Nanobody binder to a Campylobacter concisus periplasmic protein

The starting design was a 126-residue nanobody that lay with all three CDR loops against the strands and connecting loops of its target, a periplasmic protein from Campylobacter concisus. All structures and changes in binding described here were computed, and none was checked by measurement.

Target sequence: MNKIRFLVMLLFIVCSTYAKDINLTGFYKNEPCNISIEITKNTNKAKYFYKIVDNNQTKSQGYISSIKSNGEGEFYIKFKKIDGMYENGSIVIQNYGNSMNEYNHFEDCDSKYLKFDK

Starting nanobody: QVQLVESGGGLVQAGGSLRLSCAASGNTFGLGIVGWYRQTPGSQRELVATIDNINSDYAGNTNYVDSVKGRFTISGDNAKNTVYLQMSSLKPEDTAVYYCNLTRVVVSTLGLRDYWGQGTQVTVSS

Folding the sequences together gives this model.
Amino acid sequence: MNKIRFLVMLLFIVCSTYAKDINLTGFYKNEPCNISIEITKNTNKAKYFYKIVDNNQTKSQGYISSIKSNGEGEFYIKFKKIDGMYENGSIVIQNYGNSMNEYNHFEDCDSKYLKFDK
Amino acid sequence: QVQLVESGGGLVQAGGSLRLSCAASGNTFGLGIVGWYRQTPGSQRELVATIDNINSDYAGNTNYVDSVKGRFTISGDNAKNTVYLQMSSLKPEDTAVYYCNLTRVVVSTLGLRDYWGQGTQVTVSS
Repeated sequence: MNKIRFLVMLLFIVCSTYAKDINLTGFYKNEPCNISIEITKNTNKAKYFYKIVDNNQTKSQGYISSIKSNGEGEFYIKFKKIDGMYENGSIVIQNYGNSMNEYNHFEDCDSKYLKFDK
Repeated sequence: QVQLVESGGGLVQAGGSLRLSCAASGNTFGLGIVGWYRQTPGSQRELVATIDNINSDYAGNTNYVDSVKGRFTISGDNAKNTVYLQMSSLKPEDTAVYYCNLTRVVVSTLGLRDYWGQGTQVTVSS
């Protein structure tokens, strides 16, 4: 086994381990609707805690229960019953369903999808 | 990138049943709607059934074209990242290539993006 083959194998291992690291921590704001998401990391549980504030009132908080990668830098994230997607410092959440599955997480906000930016 | 893979097609006698599967790569469908479409030669793809909220705790909202209501059922399995089309009481006019579609929101733009599978053939003999 020559040195070139060994080096290539080592690079594959290193790249694989780095591809799984993301950092969701931060403060994300939807300015039009005055809604915010703050995400912090709980070092004891290796889990993210989130707090969603709607017009200065806590709407939802807890641990993020699901994070799923799509392999392209986008991550599906679940804030209890609120579904979201993360990419590159932005979060989009689904605010409401459709006429046959009626829910509305943020009643004073008209958009189906809400974008939150750092 | 998201890839959709359909399976479960084949040849079946009229009155029979088949179950189609659509699996998404990357462990998620994301925020969007999954649909089954079908196409016969010389025709446009037609919608068969849709399901939304596939990843959420809310019951998925399903919709069907009239020609398949009561015979086809669309459902999701979040743990397997898979959407199914259970086809029962199959008729020769159900013969088509069946395609899985995902219409998903794109985080950076809030636009919609479509993903299509390669299709699976369903043939219903009389």

Numbering runs sequentially along each chain, without an antibody scheme. In CDR1, L31 rested on a patch around target M85, V92 and Y113. CDR2 made hydrogen bonds to target Y76, K78, Q94 and N98 and set Y58 against target K81, Y103 and H105. CDR3 reached target E74, V92, Y113 and K115. Every edit below is to the nanobody.

Step 1. T28I/R104K changed a CDR1 threonine lying against target K68, N70 and Y76, and a CDR3 arginine paired with target E74. The predicted consequence was impaired binding. K104 kept the salt bridge, but I28 only grazed N70. The lost CDR1 packing may be the cause, though the edits were not separated.

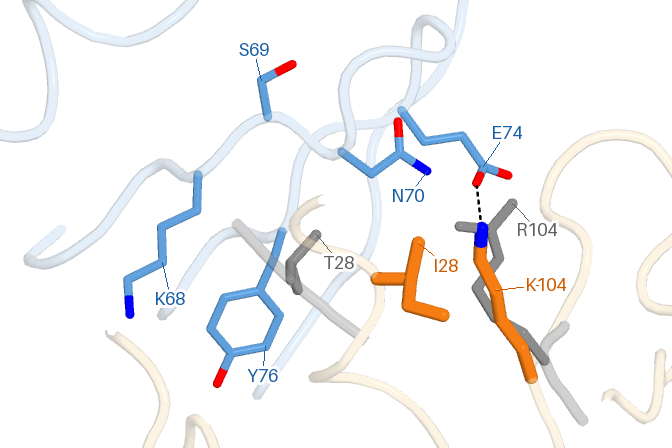
T28I/R104K near target K68, N70, E74 and Y76, with old side chains gray, new ones orange and target residues blue. Each close-up shows one of several predicted models, with close polar atoms joined by dashes; the discussion ignores those that don't recur across predictions.

Step 2. G26K/S56P replaced a CDR1 glycine whose backbone bonded to that of target N70, and a CDR2 serine only loosely near target Y76, K78 and D83. The variant behaved in the model as a severely compromised binder. K26 paired with target E72 and P56 met target K68 and Y76, but the pose shifted and binder N53 lost its bond to target Q94. The new contacts apparently did not compensate for the displacement.

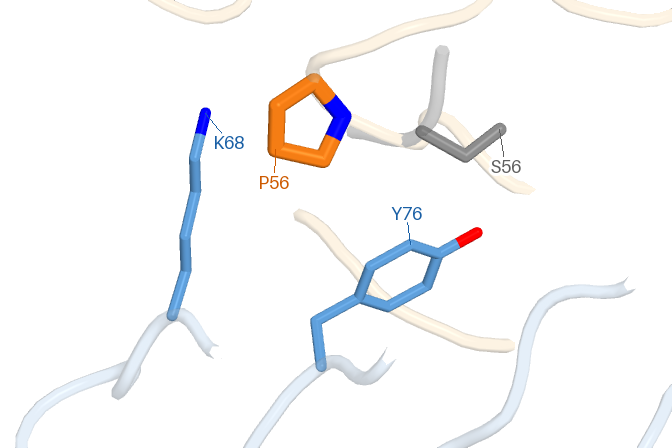
S56P near target K68 and Y76, with the old binder laid onto the new pose.

Step 3. G30D/R104K altered a CDR1 glycine that skimmed target M85, along with the arginine paired with target E74. With these edits the nanobody became a much weaker predicted binder, and it could not be placed reliably. Since K104 had allowed a pose in step 1, suspicion falls on D30, whose charge may sit poorly near target M85 and D83.

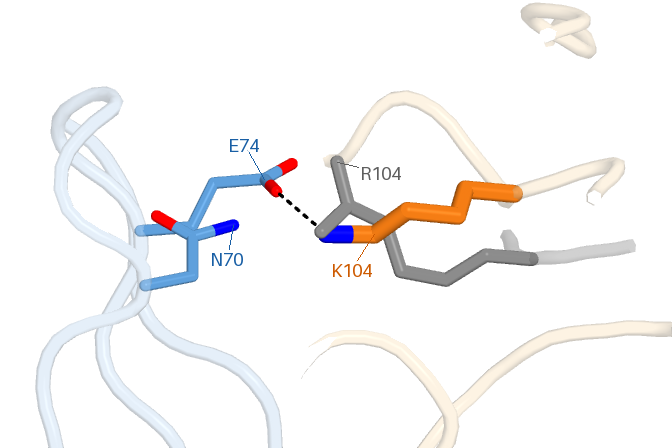
R104K with target N70 and E74.

Step 4. G26A/L31V/N53Y/L110I changed the glycine bonded to target N70, the leucine on the target M85 patch, the CDR2 asparagine bonded to target Q94, and a CDR3 leucine against target V92 and K115. One would expect this variant to bind more weakly than the best design so far. The pose moved, the N70 and Q94 bonds disappeared, and V31 covered only target Y76 and M85, while I110 kept its partners. Any of these losses could have contributed.

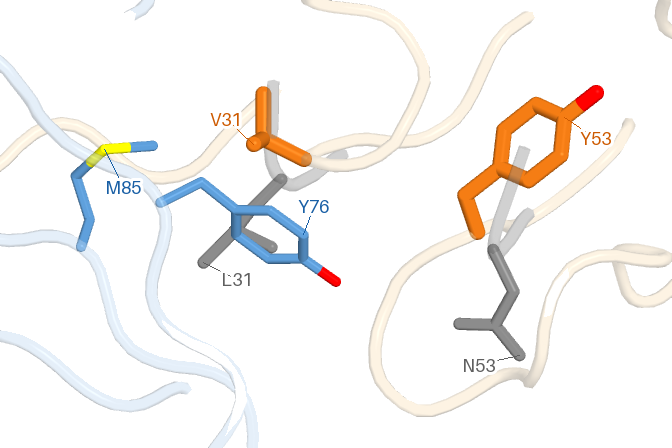
L31V/N53Y near target Y76 and M85, with the old binder laid onto the new pose.

Step 5. N55Y replaced a CDR2 asparagine that leaned on target Y76 and made backbone hydrogen bonds to Y76 and target K78. The modelled interaction was stronger than that of the best design so far, and the edit was carried forward. Y55 kept the Y76 packing and the K78 bond. A larger, less polar side chain probably suits the face of the Y76 ring.

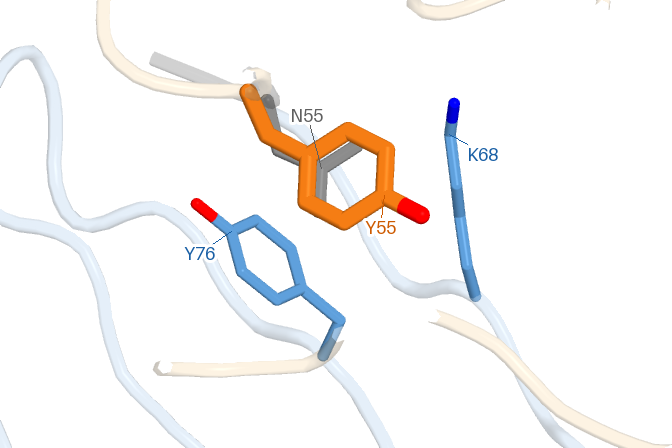
N55Y with target K68 and Y76.

Step 6. G26D/V105P changed the CDR1 glycine, which by now had no lasting target contact, and a CDR3 valine against target V92 and Y113. The pair improved predicted affinity, and both edits were kept. D26 only brushed target S69 and N70, P105 stayed on Y113, and binder L31 gained a backbone bond to Y113. Both edits restrict the backbone and may have steadied the loops, but neither can be credited alone.

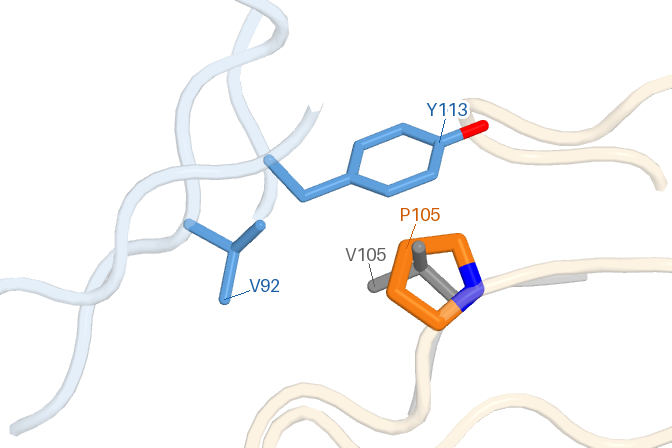
V105P with target V92 and Y113.

Step 7. L31H/Y58E/P105W/S108N altered the leucine on the target M85 patch, the tyrosine against target K81, Y103 and H105, the proline on target Y113, and a CDR3 serine whose backbone bonded to target K115. What followed was a large predicted impairment. No dependable pose emerged, so contacts cannot assign the blame, although three packing residues had changed character at once.

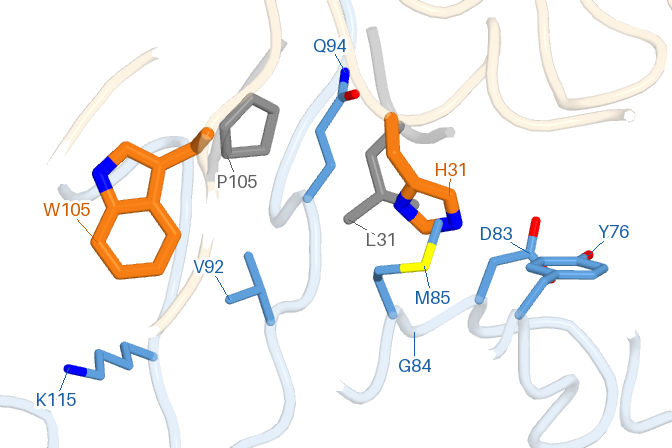
L31H/P105W with target Y76, M85, V92, Q94 and K115.

Step 8. N53I replaced the CDR2 asparagine that now hydrogen-bonded to target Y76 and Q94. In the calculation, the variant was a badly compromised binder. I53 made neither bond and hardly reached target D83 and Y103. This site seems to need a compact polar side chain, which would also fit the loss of the Q94 bond with tyrosine in step 4.

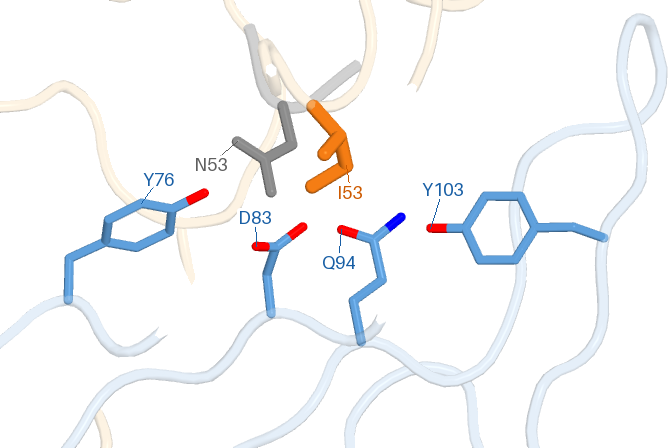
N53I with target Y76, D83, Q94 and Y103.

Step 9. D26H/D57E/P105F/L110Q changed the aspartate near target S69 and N70, a CDR2 aspartate paired with target K78, the proline on target Y113, and the leucine against target V92, Y113 and K115. Once these were introduced, predicted binding became far weaker, with no trustworthy pose. Bulk at 105 and polarity at 110 might both disturb packing around Y113, but the cause is unresolved.

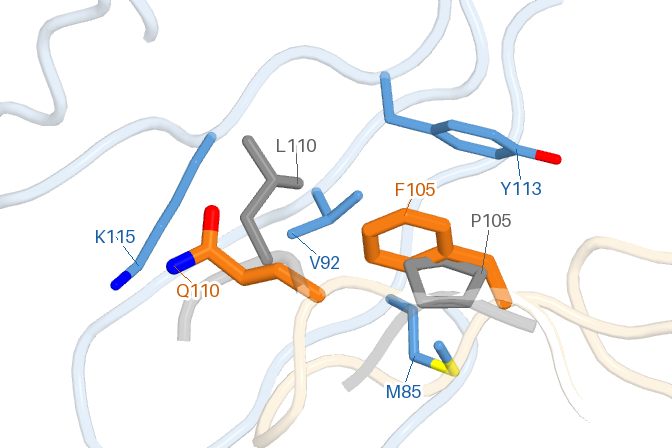
L110Q/P105F with target M85, V92, Y113 and K115.

Step 10. G32M/Y58L enlarged a CDR1 glycine at the edge of target Y113 and removed the ring lying against target K81, Y103 and H105. This variant would be expected to bind much more weakly, and its position on the target was uncertain. Methionine may have lacked room, or leucine may have been a poor substitute for a flat ring.

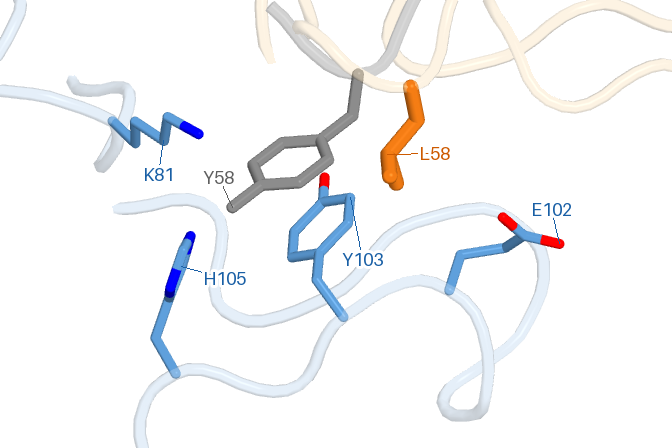
Y58L near target K81, Y103 and H105, with the variant laid onto the earlier design's pose.

Step 11. Y58E, this time alone, replaced the same CDR2 tyrosine against target K81, Y103 and H105. The computed interaction was far weaker than that of the best design so far. E58 scarcely met target K81 and N101 and formed no salt bridge. The site appears to favor an aromatic surface, and this edit may explain much of step 7.

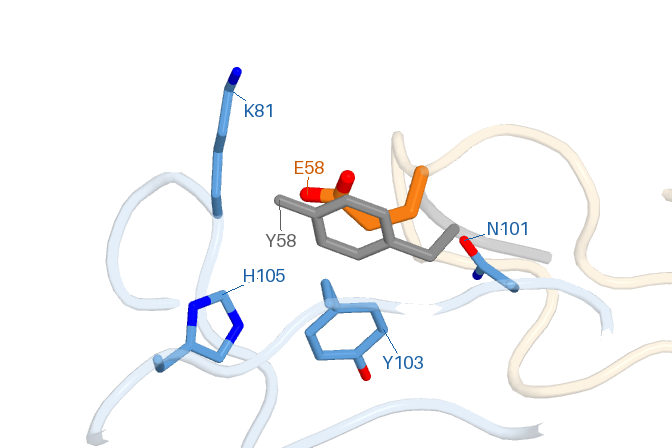
Y58E with target K81, N101, Y103 and H105.

Step 12. D52T changed a CDR2 aspartate that bonded to target Q94 and the N98 backbone, lay against target G97 and paired with target K112. The edit sharply weakened predicted affinity. T52 retained only a glancing contact with N98, and neighboring binder N53 lost its bond to target Y76. The carboxylate probably anchored this polar network in a way a neutral side chain could not.

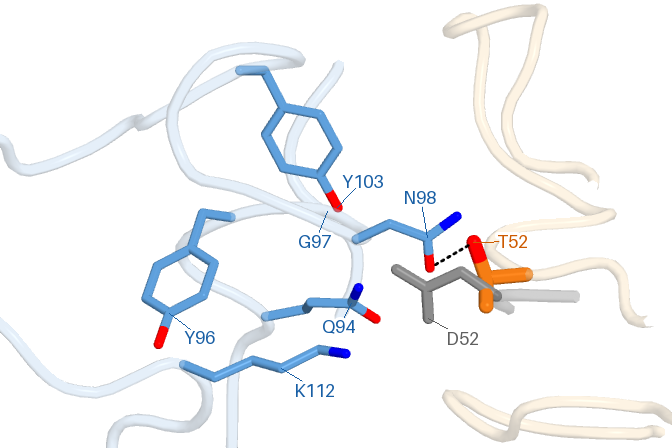
D52T with target Q94, G97, N98 and K112.

Step 13. N27Y/I33T/Y55I/G111E changed a CDR1 asparagine touching target K68, S69 and N70, a CDR1 isoleucine loosely near target N98 and K112, the tyrosine on target Y76, and a CDR3 glycine with no regular contact. The predicted result was enhanced binding, and all four were carried forward. Y27 lay against target N70 and E72 and hydrogen-bonded to Y76, while binder T28 gained a backbone bond to N70. I55 kept the tyrosine's contacts, and T33 and E111 touched little or nothing. A better seated CDR1 is a plausible reason, although binder L31 left target M85 and V92 and no edit was isolated.

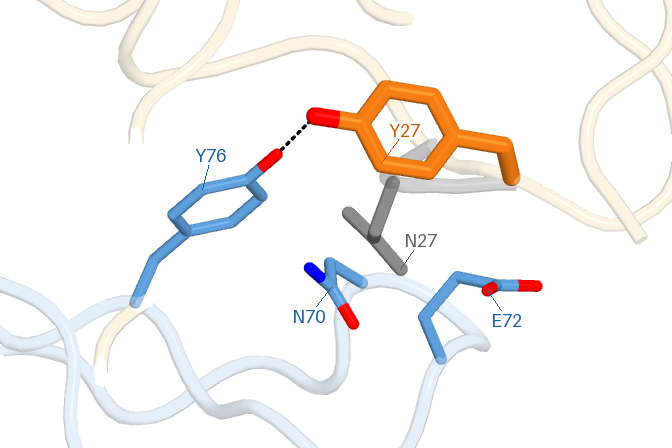
N27Y near target N70, E72 and Y76, with the old binder laid onto the new pose.

Step 14. Y27L/F29Y/L31P/S108T altered the tyrosine on target N70, E72 and Y76, a CDR1 phenylalanine just reaching Y76, the leucine now against target Y76, D83, G84 and Q94, and the serine bonded to target K115. The variant was modelled as a much poorer binder. P31 still packed broadly, T108 added target E87 and Y29 stayed peripheral, but L27 only grazed N70 and binder T28 came away from it. Losing that CDR1 hold may have outweighed the gains.

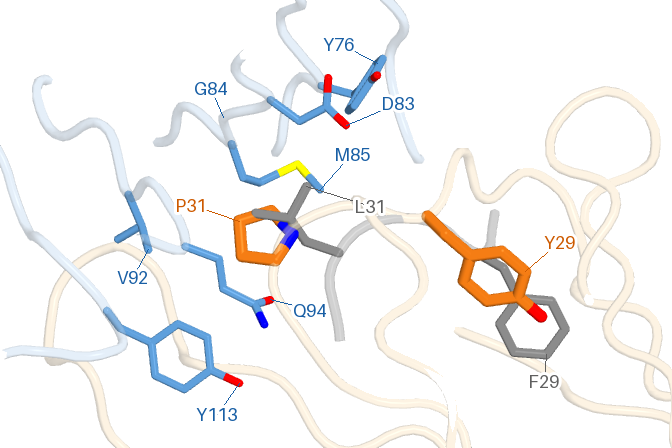
L31P/F29Y with target Y76, M85, V92, Q94 and Y113.

Step 15. G30F/L31F/D52N/P105V changed a glycine whose backbone bonded to target Y76, the neighboring leucine, the aspartate engaging target Q94 and K112, and the proline on target Y113. The nanobody became a far weaker binder by prediction. Both phenylalanines packed around target D83 and M85, and V105 stayed on Y113. However, N52 lost both of the aspartate's partners, and binder Y27 left target N70, E72 and Y76. The missing charge, as in step 12, and a crowded CDR1 are both possible causes.

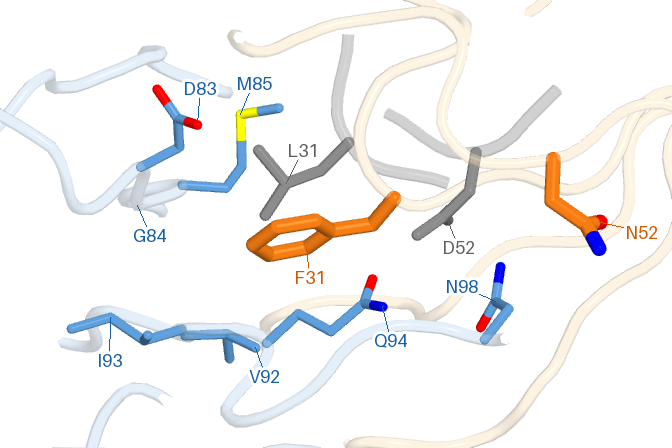
L31F/D52N with target D83, M85, Q94 and N98.

The best design overall came from step 13. It carried G26D/N27Y/I33T/N55I/V105P/G111E relative to the start and was predicted to bind far better, with a confidently modelled interface.

Final nanobody: QVQLVESGGGLVQAGGSLRLSCAASDYTFGLGTVGWYRQTPGSQRELVATIDNIISDYAGNTNYVDSVKGRFTISGDNAKNTVYLQMSSLKPEDTAVYYCNLTRPVVSTLELRDYWGQGTQVTVSS

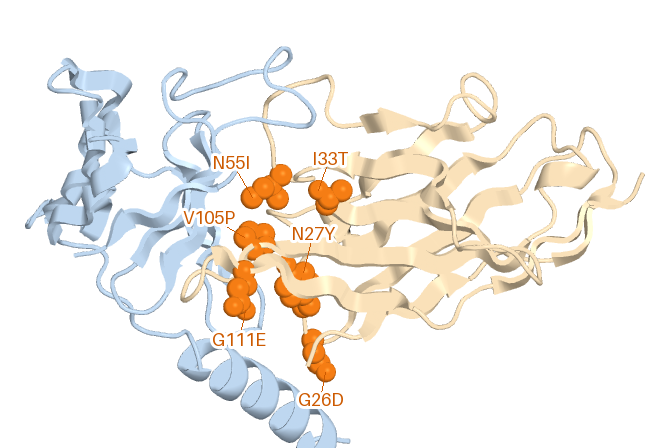
The final complex, with the target pale blue, the binder pale orange and side chains that differ from the start as orange spheres.

For this target, the predictions most clearly favor a CDR2 with an aspartate at 52 for target Q94 and K112, a small hydrogen-bonding residue at 53 for Q94, and an aromatic ring at 58 for target K81, Y103 and H105. Position 55 did well with tyrosine or isoleucine against target Y76. On evidence from combined edits, they also favor tyrosine at 27 by target N70 and E72, leucine at 31, and proline at 105 on target Y113. Binder D57 and R104 supplied salt bridges to target K78 and E74, and V107 and L110 covered target V92.

The predictions argue against removing the charge at 52, making 53 hydrophobic or putting an acid at 58. Less certainly, they disfavor side chains at glycines 30 and 32 and large rings at 105. New contacts rarely made up for displacing established ones.